User: The target is a bacterial NAD(P)-dependent oxidoreductase: MSKKIGFVGLGTMGFPMAVNLKKAGFEVIGYDAFKGAYTKAEAAGIRMVATLKEVAELADEAIISMVRDHAQNVGLIFGEGGLLTDHPKGKTIIVMSTLDPETMNELGKKVEEESDLRLISAAVSGGASGAQAGTLSIMTSGPEEIVKSCRPYFDAMGSNIFFYGEQPGNSQVAKLVSFRPET

The starting design is a 68-residue minibinder: DDFDNVEVDQEEITDSELLFLYNVHKKLRKELSKKDDSPDNIKKKKHVKAPYRAVKKVAIERGLIKAQ

Predicted complex (target, then binder):
Amino acid sequence: MSKKIGFVGLGTMGFPMAVNLKKAGFEVIGYDAFKGAYTKAEAAGIRMVATLKEVAELADEAIISMVRDHAQNVGLIFGEGGLLTDHPKGKTIIVMSTLDPETMNELGKKVEEESDLRLISAAVSGGASGAQAGTLSIMTSGPEEIVKSCRPYFDAMGSNIFFYGEQPGNSQVAKLVSFRPET
Amino acid sequence: DDFDNVEVDQEEITDSELLFLYNVHKKLRKELSKKDDSPDNIKKKKHVKAPYRAVKKVAIERGLIKAQ
């Protein structure tokens, strides 16, 4: 049985990341607020759903968020029709987009206080080409046992996975150091 | 030098964030030095060594740590 992983945000970075999860043998449950993304994602074998509550229901253990900013992350989690709509339990939100470190800490605290979910941060470096190749650098932070349990997802999308400690904002601090393109 | 391919966002990074990154990369570099030289481990060592050196250089320039 293929493990189901949720994936919210199938843009320039998110789409190839989701494709690599599919190639690694996961069933990807995809959602994007822009419905124009659906045809391409479905053609790639991603199971696109109409609502975020379906993402939260169908995901076995984890839901990746690869949306642009803090407001979009708050909206998809806590907003009307968001991930928390049917009070899901025991699943982990993996925020892989770039946020301000303190803002990420606050988001993690809010998820812990207002839901039965967990949050970890897993910021990426490597651009769209790294996302397509499955060679992203992934800087992770959050409760260590939860981050470890997510390792198979990171292995599908990246080649260099590092743990920056327990606070979710730590991975976002790590994003302030970037690799130049190889020369 | 290939090890200078890492940039620190000096406009955005605070002194405390810089010191945090210095200490984390120092620890990661030390932990990885204990691992064998498999192709995967060599790649990981390089990916930690470069940001460690870049962060250390900026921290020295800001006077937060001493050059050795």

Where do they meet?

Model: The binder's first strand and flanking loops run along target L176 to R180, held by backbone hydrogen bonds. Its first helix lies against target Y164, N170, V173 and A174, while its second covers N160, F162, V177 and F179. All structures and effects on binding here are computed from a model of the interface, not measured.

User: What does E12->K do in the binder?

Model: Predicted affinity rises. In the loop before the first helix, E12 only grazes target L176. Lysine rests against that leucine and forms a salt bridge with target D100, so opposite charges probably explain the gain. Elsewhere, binder F20 reaches target Y164, and binder H47 loses its hydrogen bond to target N160. This variant becomes the running best.

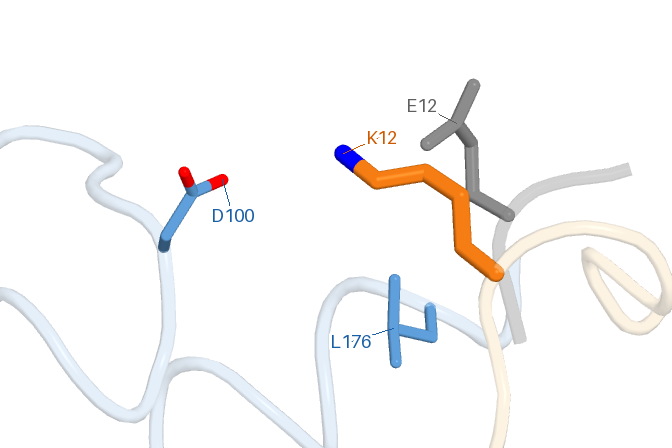
E12->K beside target D100 and L176, with the old side chain gray, the new one orange and target residues blue. Each close-up shows one of several predicted models, with close polar atoms joined by dashes; the text follows the consensus of the predictions, so the two can differ.

User: And D9->N, in the same loop?

Model: Predicted binding stays about the same. Both residues touch target L176 and hydrogen bond to it backbone to backbone, which needs no side-chain charge. D9 stays.

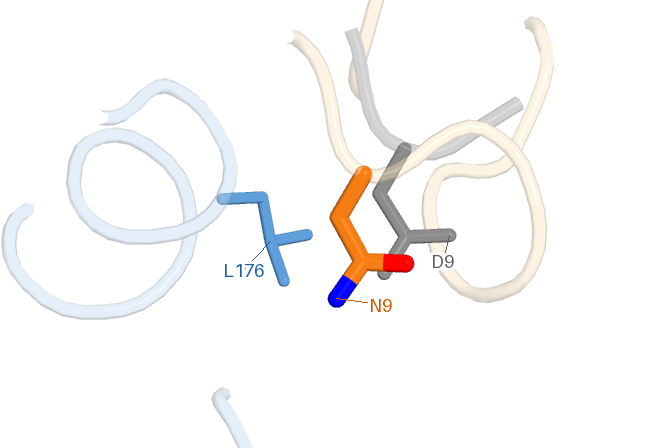
D9->N beside target L176.

User: What about K44->H in the second helix?

Model: The modelled interaction gets weaker. Lysine sits near the like charge of target R151, whereas histidine brushes target I161 and F162. Removing a repulsion would ordinarily help, so these contacts don't explain the loss. K44 is retained.

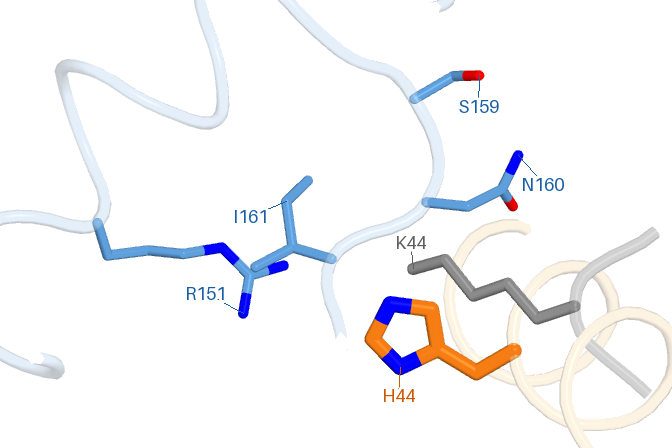
K44->H with target R151, S159, N160 and I161.

User: How do N5->D and P51->R fare together?

Model: By the model, this variant is more likely to bind. In the second helix, P51 hardly reaches target V177 and F179, but the long arginine lies against V177 and donates a hydrogen bond to its backbone. Loop position 5 keeps its backbone bond to target R180, though it loses its other contact there. The arginine's new bond is a plausible cause, but neither mutation is tested alone. Both join the running best.

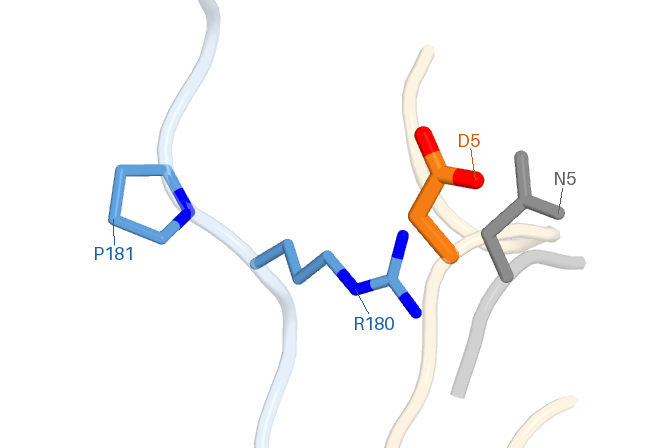
N5->D beside target R180 and P181.

User: What happens with D2->N, D5->N and H47->Y?

Model: Predicted affinity is essentially unchanged. In the second helix, tyrosine keeps histidine's contacts with target N160 and F179, adds F162 and S137, and hydrogen bonds to that serine. Near the binder's N-terminus, N2 trades a faint touch of target F179 for contact with E182, and N5 swaps the backbone bond to R180 for a hydrogen bond to E182. Gains and losses may cancel. None of the three is adopted here.

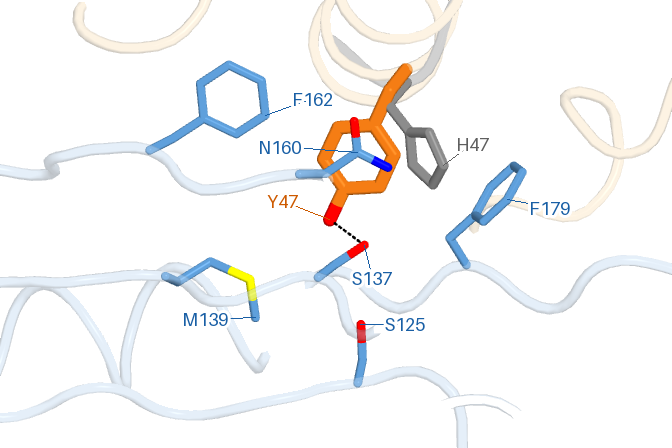
H47->Y among target S137, N160, F162 and F179.

User: And H47->Y with E17->M and L28->Q?

Model: Predicted binding is stronger. In the first helix, E17 touches only target V173, while methionine spans V173 and P101, a nonpolar patch that should suit it better than a charge. Q28 lies against target F162, as leucine does. Y47 gives up histidine's contact with target N160, but hydrogen bonds to S137 and sets its ring against F162 and F179. The credit can't be divided, and all three enter the running best.

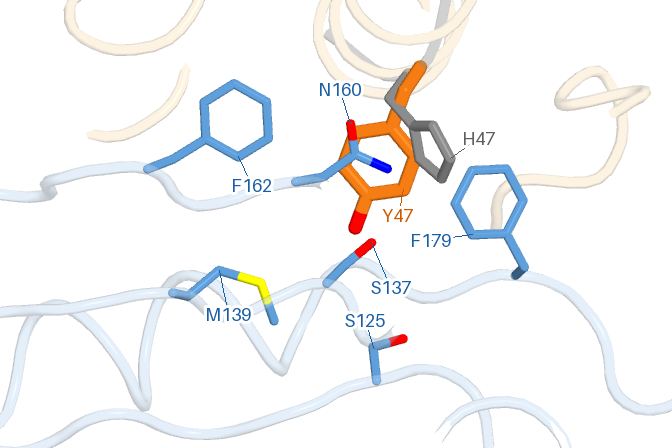
H47->Y with target S137, M139, F162 and F179.

User: What comes of F20->I with A50->G?

Model: Predicted affinity falls. The F20 ring in the first helix contacts target Y164 and N170, whereas isoleucine only skims N170. Glycine gives up a faint contact with target F179 and may loosen the second helix. The hydrogen bond to target Y164 also passes from binder H25 to R51, and binder Y47 no longer nestles against target S137. Losing the ring is a likely cause, though glycine could contribute. Neither mutation is kept.

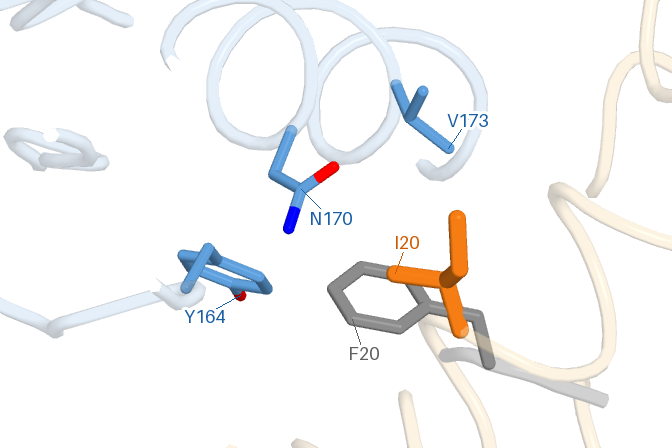
F20->I facing target Y164, N170 and V173.

User: How about F3->Y, D9->S and M17->L?

Model: The modelled interaction gets much weaker. Y3 still touches target F179, and S9 preserves the contact and backbone bond with target L176. The shorter, branched L17 holds target V173 but loses P101, and binder F20 leaves target Y164. New contacts from binder Y47 to target N160, and from A50 and R51 to target F179, don't make up for it. Lost reach at 17 may matter, although serine could also unsettle its loop. The running best stands.

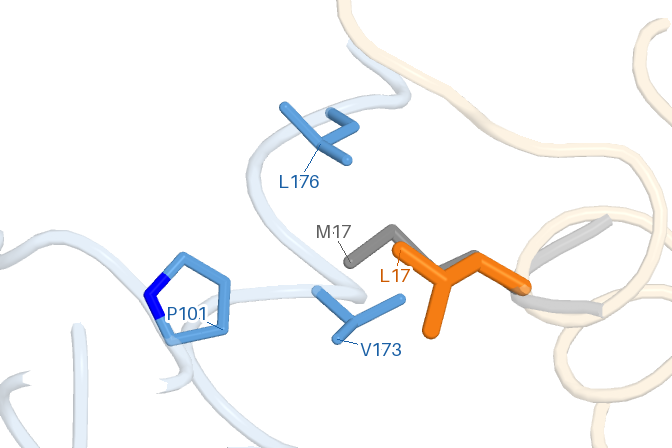
M17->L near target P101, V173 and L176.

User: What does F3->Y do alone?

Model: It makes little difference to predicted binding. F3, in the N-terminal loop, touches target F179, while tyrosine has no lasting contact here. That contact seems dispensable, and the previous large drop more likely involves D9->S or M17->L. F3 stays.

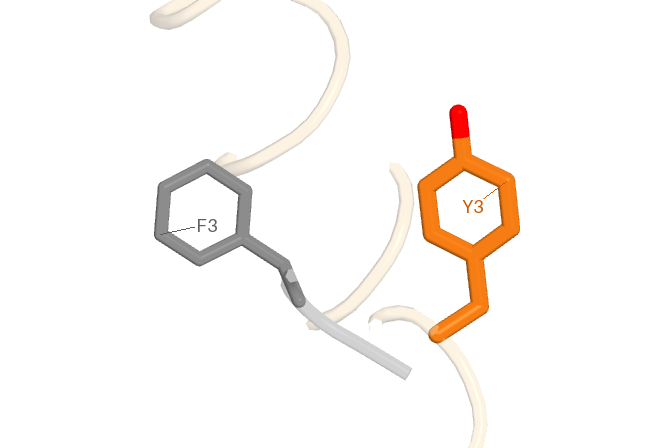
F3->Y, with the old binder overlaid on the new pose and no target residue near enough to draw.

User: And F3->Y paired with D2->N?

Model: The variant is about as likely to bind as the running best, by the model. Neither residue at position 2 holds the target. Y3 again lets go of target F179, which binder A50 and R51 now contact. Both mutations are dropped.

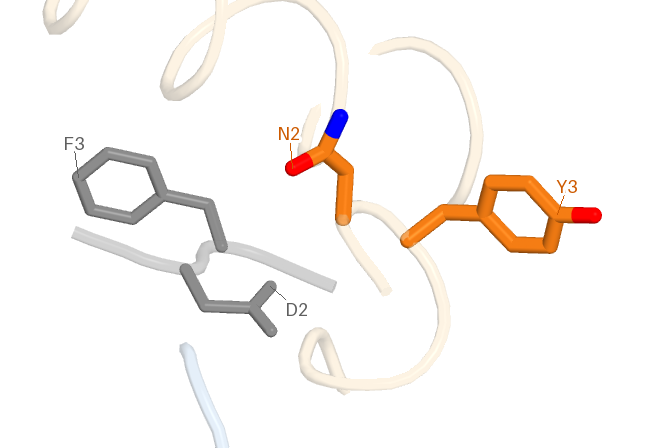
F3->Y and D2->N, with the old binder overlaid on the new pose and no target residue within drawing range.

User: What follows from M17->V, Y47->S and V48->Y?

Model: Predicted affinity falls sharply. Valine at 17 keeps target V173 but misses P101. Serine at 47 still touches target F162 and hydrogen bonds to N160, but loses S137 and F179. Y48 keeps valine's contact with target F162 and adds a hydrogen bond to the F163 backbone. Binder F20 and Q28 lose target Y164 and F162, respectively.

Other contacts appear: binder D40 forms a salt bridge with target R151, K43 bonds to the target's S159 backbone, and R51 meets target M139. These apparently can't replace the lost nonpolar and aromatic contacts, though no single mutation can be blamed. None is carried forward.

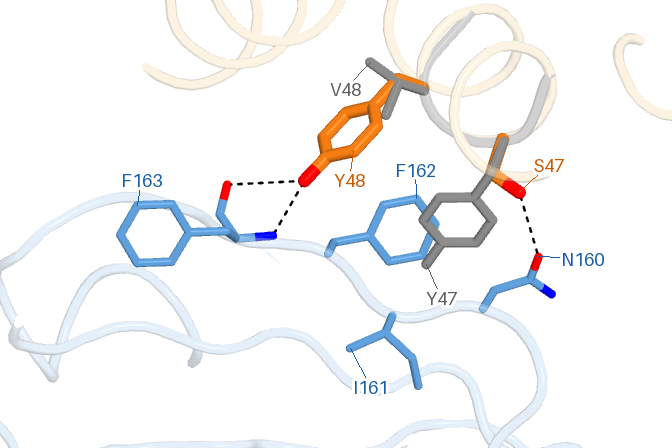
Y47->S and V48->Y near target N160, F162 and F163, with the old binder overlaid on the new pose.

User: What about Y47->S, A50->V and R51->Q, all in the second helix?

Model: Predicted binding is weaker. Serine loses the tyrosine's hold on target S137 and F162 and scarcely reaches F179. Glutamine still touches target V177, but lacks arginine's hydrogen bonds to the backbone of A174 and V177. Valine fits more closely against target F179 than alanine does, while binder Q28 loses target F162. Shortening the side chains at 47 and 51 probably costs more than V50 adds, so the running best remains.

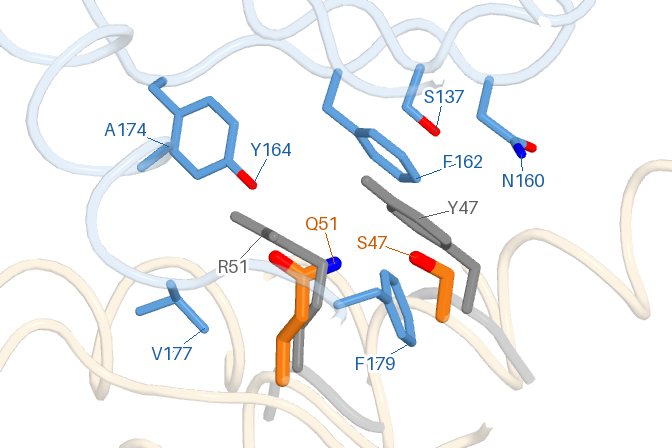
R51->Q and Y47->S with target S137, F162, A174, V177 and F179.

User: How do D5->E, V8->N and D9->E turn out?

Model: The model makes this variant far less likely to bind. The mutations lie in and around the binder's first strand. E5 loses the backbone bond to target R180, N8 loses valine's light touch on L176 and V177, and E9 loses the backbone bond to L176. The pose shifts, binder E7 loses its backbone bond to target S178 and its close fit against R180, and binder K12 comes off target L176.

The strand pairing seems to come apart. Valine favors strands far more than asparagine does, which offers one explanation, but the longer glutamates could also be responsible. All three are discarded.

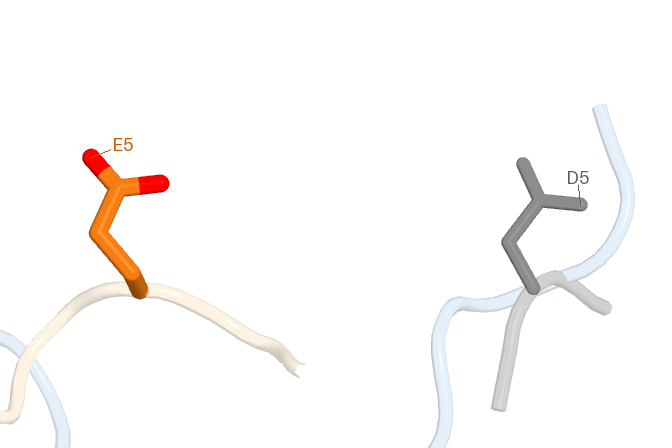
D5->E, with the old binder overlaid on the new pose and no target residue close enough to show.

User: What is the effect of K35->L with K45->R?

Model: The modelled interaction holds steady. Position 35 is in a loop and 45 is in the second helix, and neither has a persistent target contact before or after. Both lysines stay.

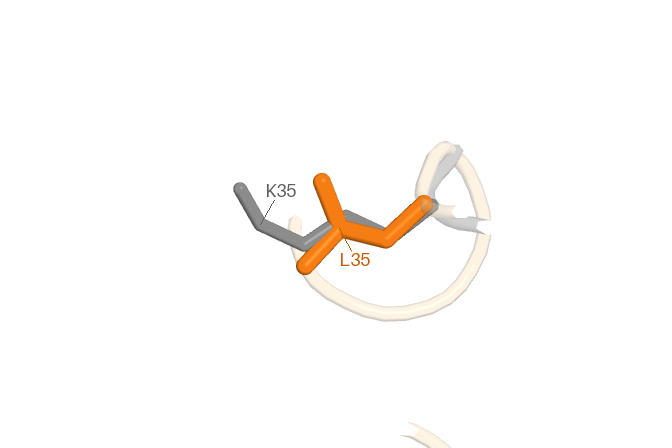
K35->L, with no target residue near enough to draw.

User: And D2->N by itself?

Model: Predicted affinity hardly moves. Aspartate has no regular partner on the target, and asparagine only brushes target F179, so the charge here appears unimportant. D2 is retained.

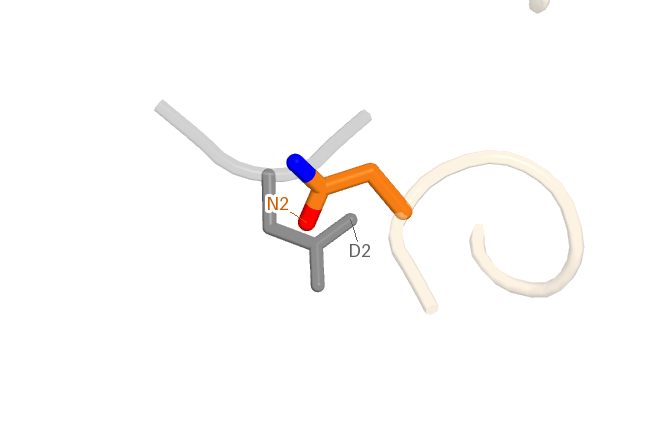
D2->N, with the old binder overlaid on the new pose and no target residue in drawing range.

User: What does K45->R do on its own?

Model: Predicted binding is again much the same. One positive side chain replaces another, and neither engages the target. K45 stays.

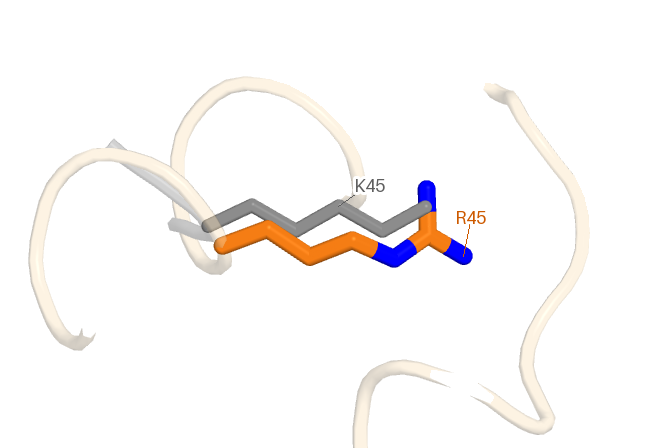
K45->R, with no target residue close enough to show.

User: Which design is best overall?

Model: It is the one carrying N5->D, E12->K, E17->M, L28->Q, H47->Y and P51->R. Its predicted binding is far stronger than that of the starting design, and the model is confident in the interface.

Its sequence is: DDFDDVEVDQEKITDSMLLFLYNVHKKQRKELSKKDDSPDNIKKKKYVKARYRAVKKVAIERGLIKAQ

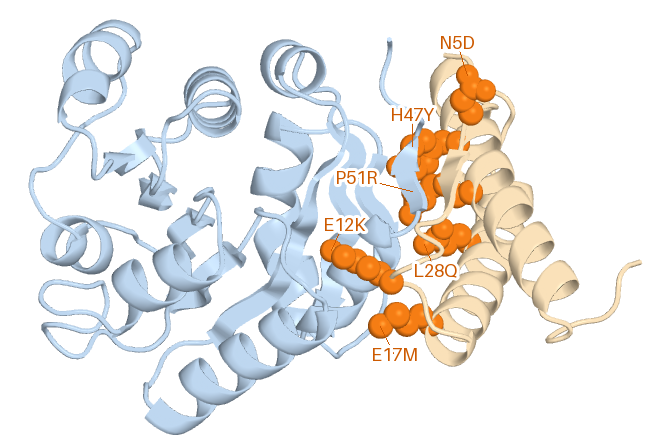
The final complex, with the target pale blue, the binder pale orange and side chains that differ from the start as orange spheres.

User: So what does this target want from a binder?

Model: The predictions favor an intact pairing along the target's edge, with binder D5, E7 and D9 bonded to the backbone of target R180, S178 and L176. They also favor lysine at binder position 12, facing target D100, which is the one gain traced to a single mutation.

The other preferences are inferred from combined mutations. The first helix appears to need a long nonpolar side chain at 17 to span target P101 and V173, and an aromatic ring at 20 against target Y164. In the second, the model favors tyrosine at 47, bonding to target S137 while covering F162 and F179, and arginine at 51, reaching the backbone of target A174 and V177.

Variants that shorten the side chains at 17, 20, 47 or 51, disturb the strand, or put histidine at 44 have weaker predicted binding, so those changes are best avoided. The substitutions tried at binder positions 2, 3, 35 and 45 appear to matter little.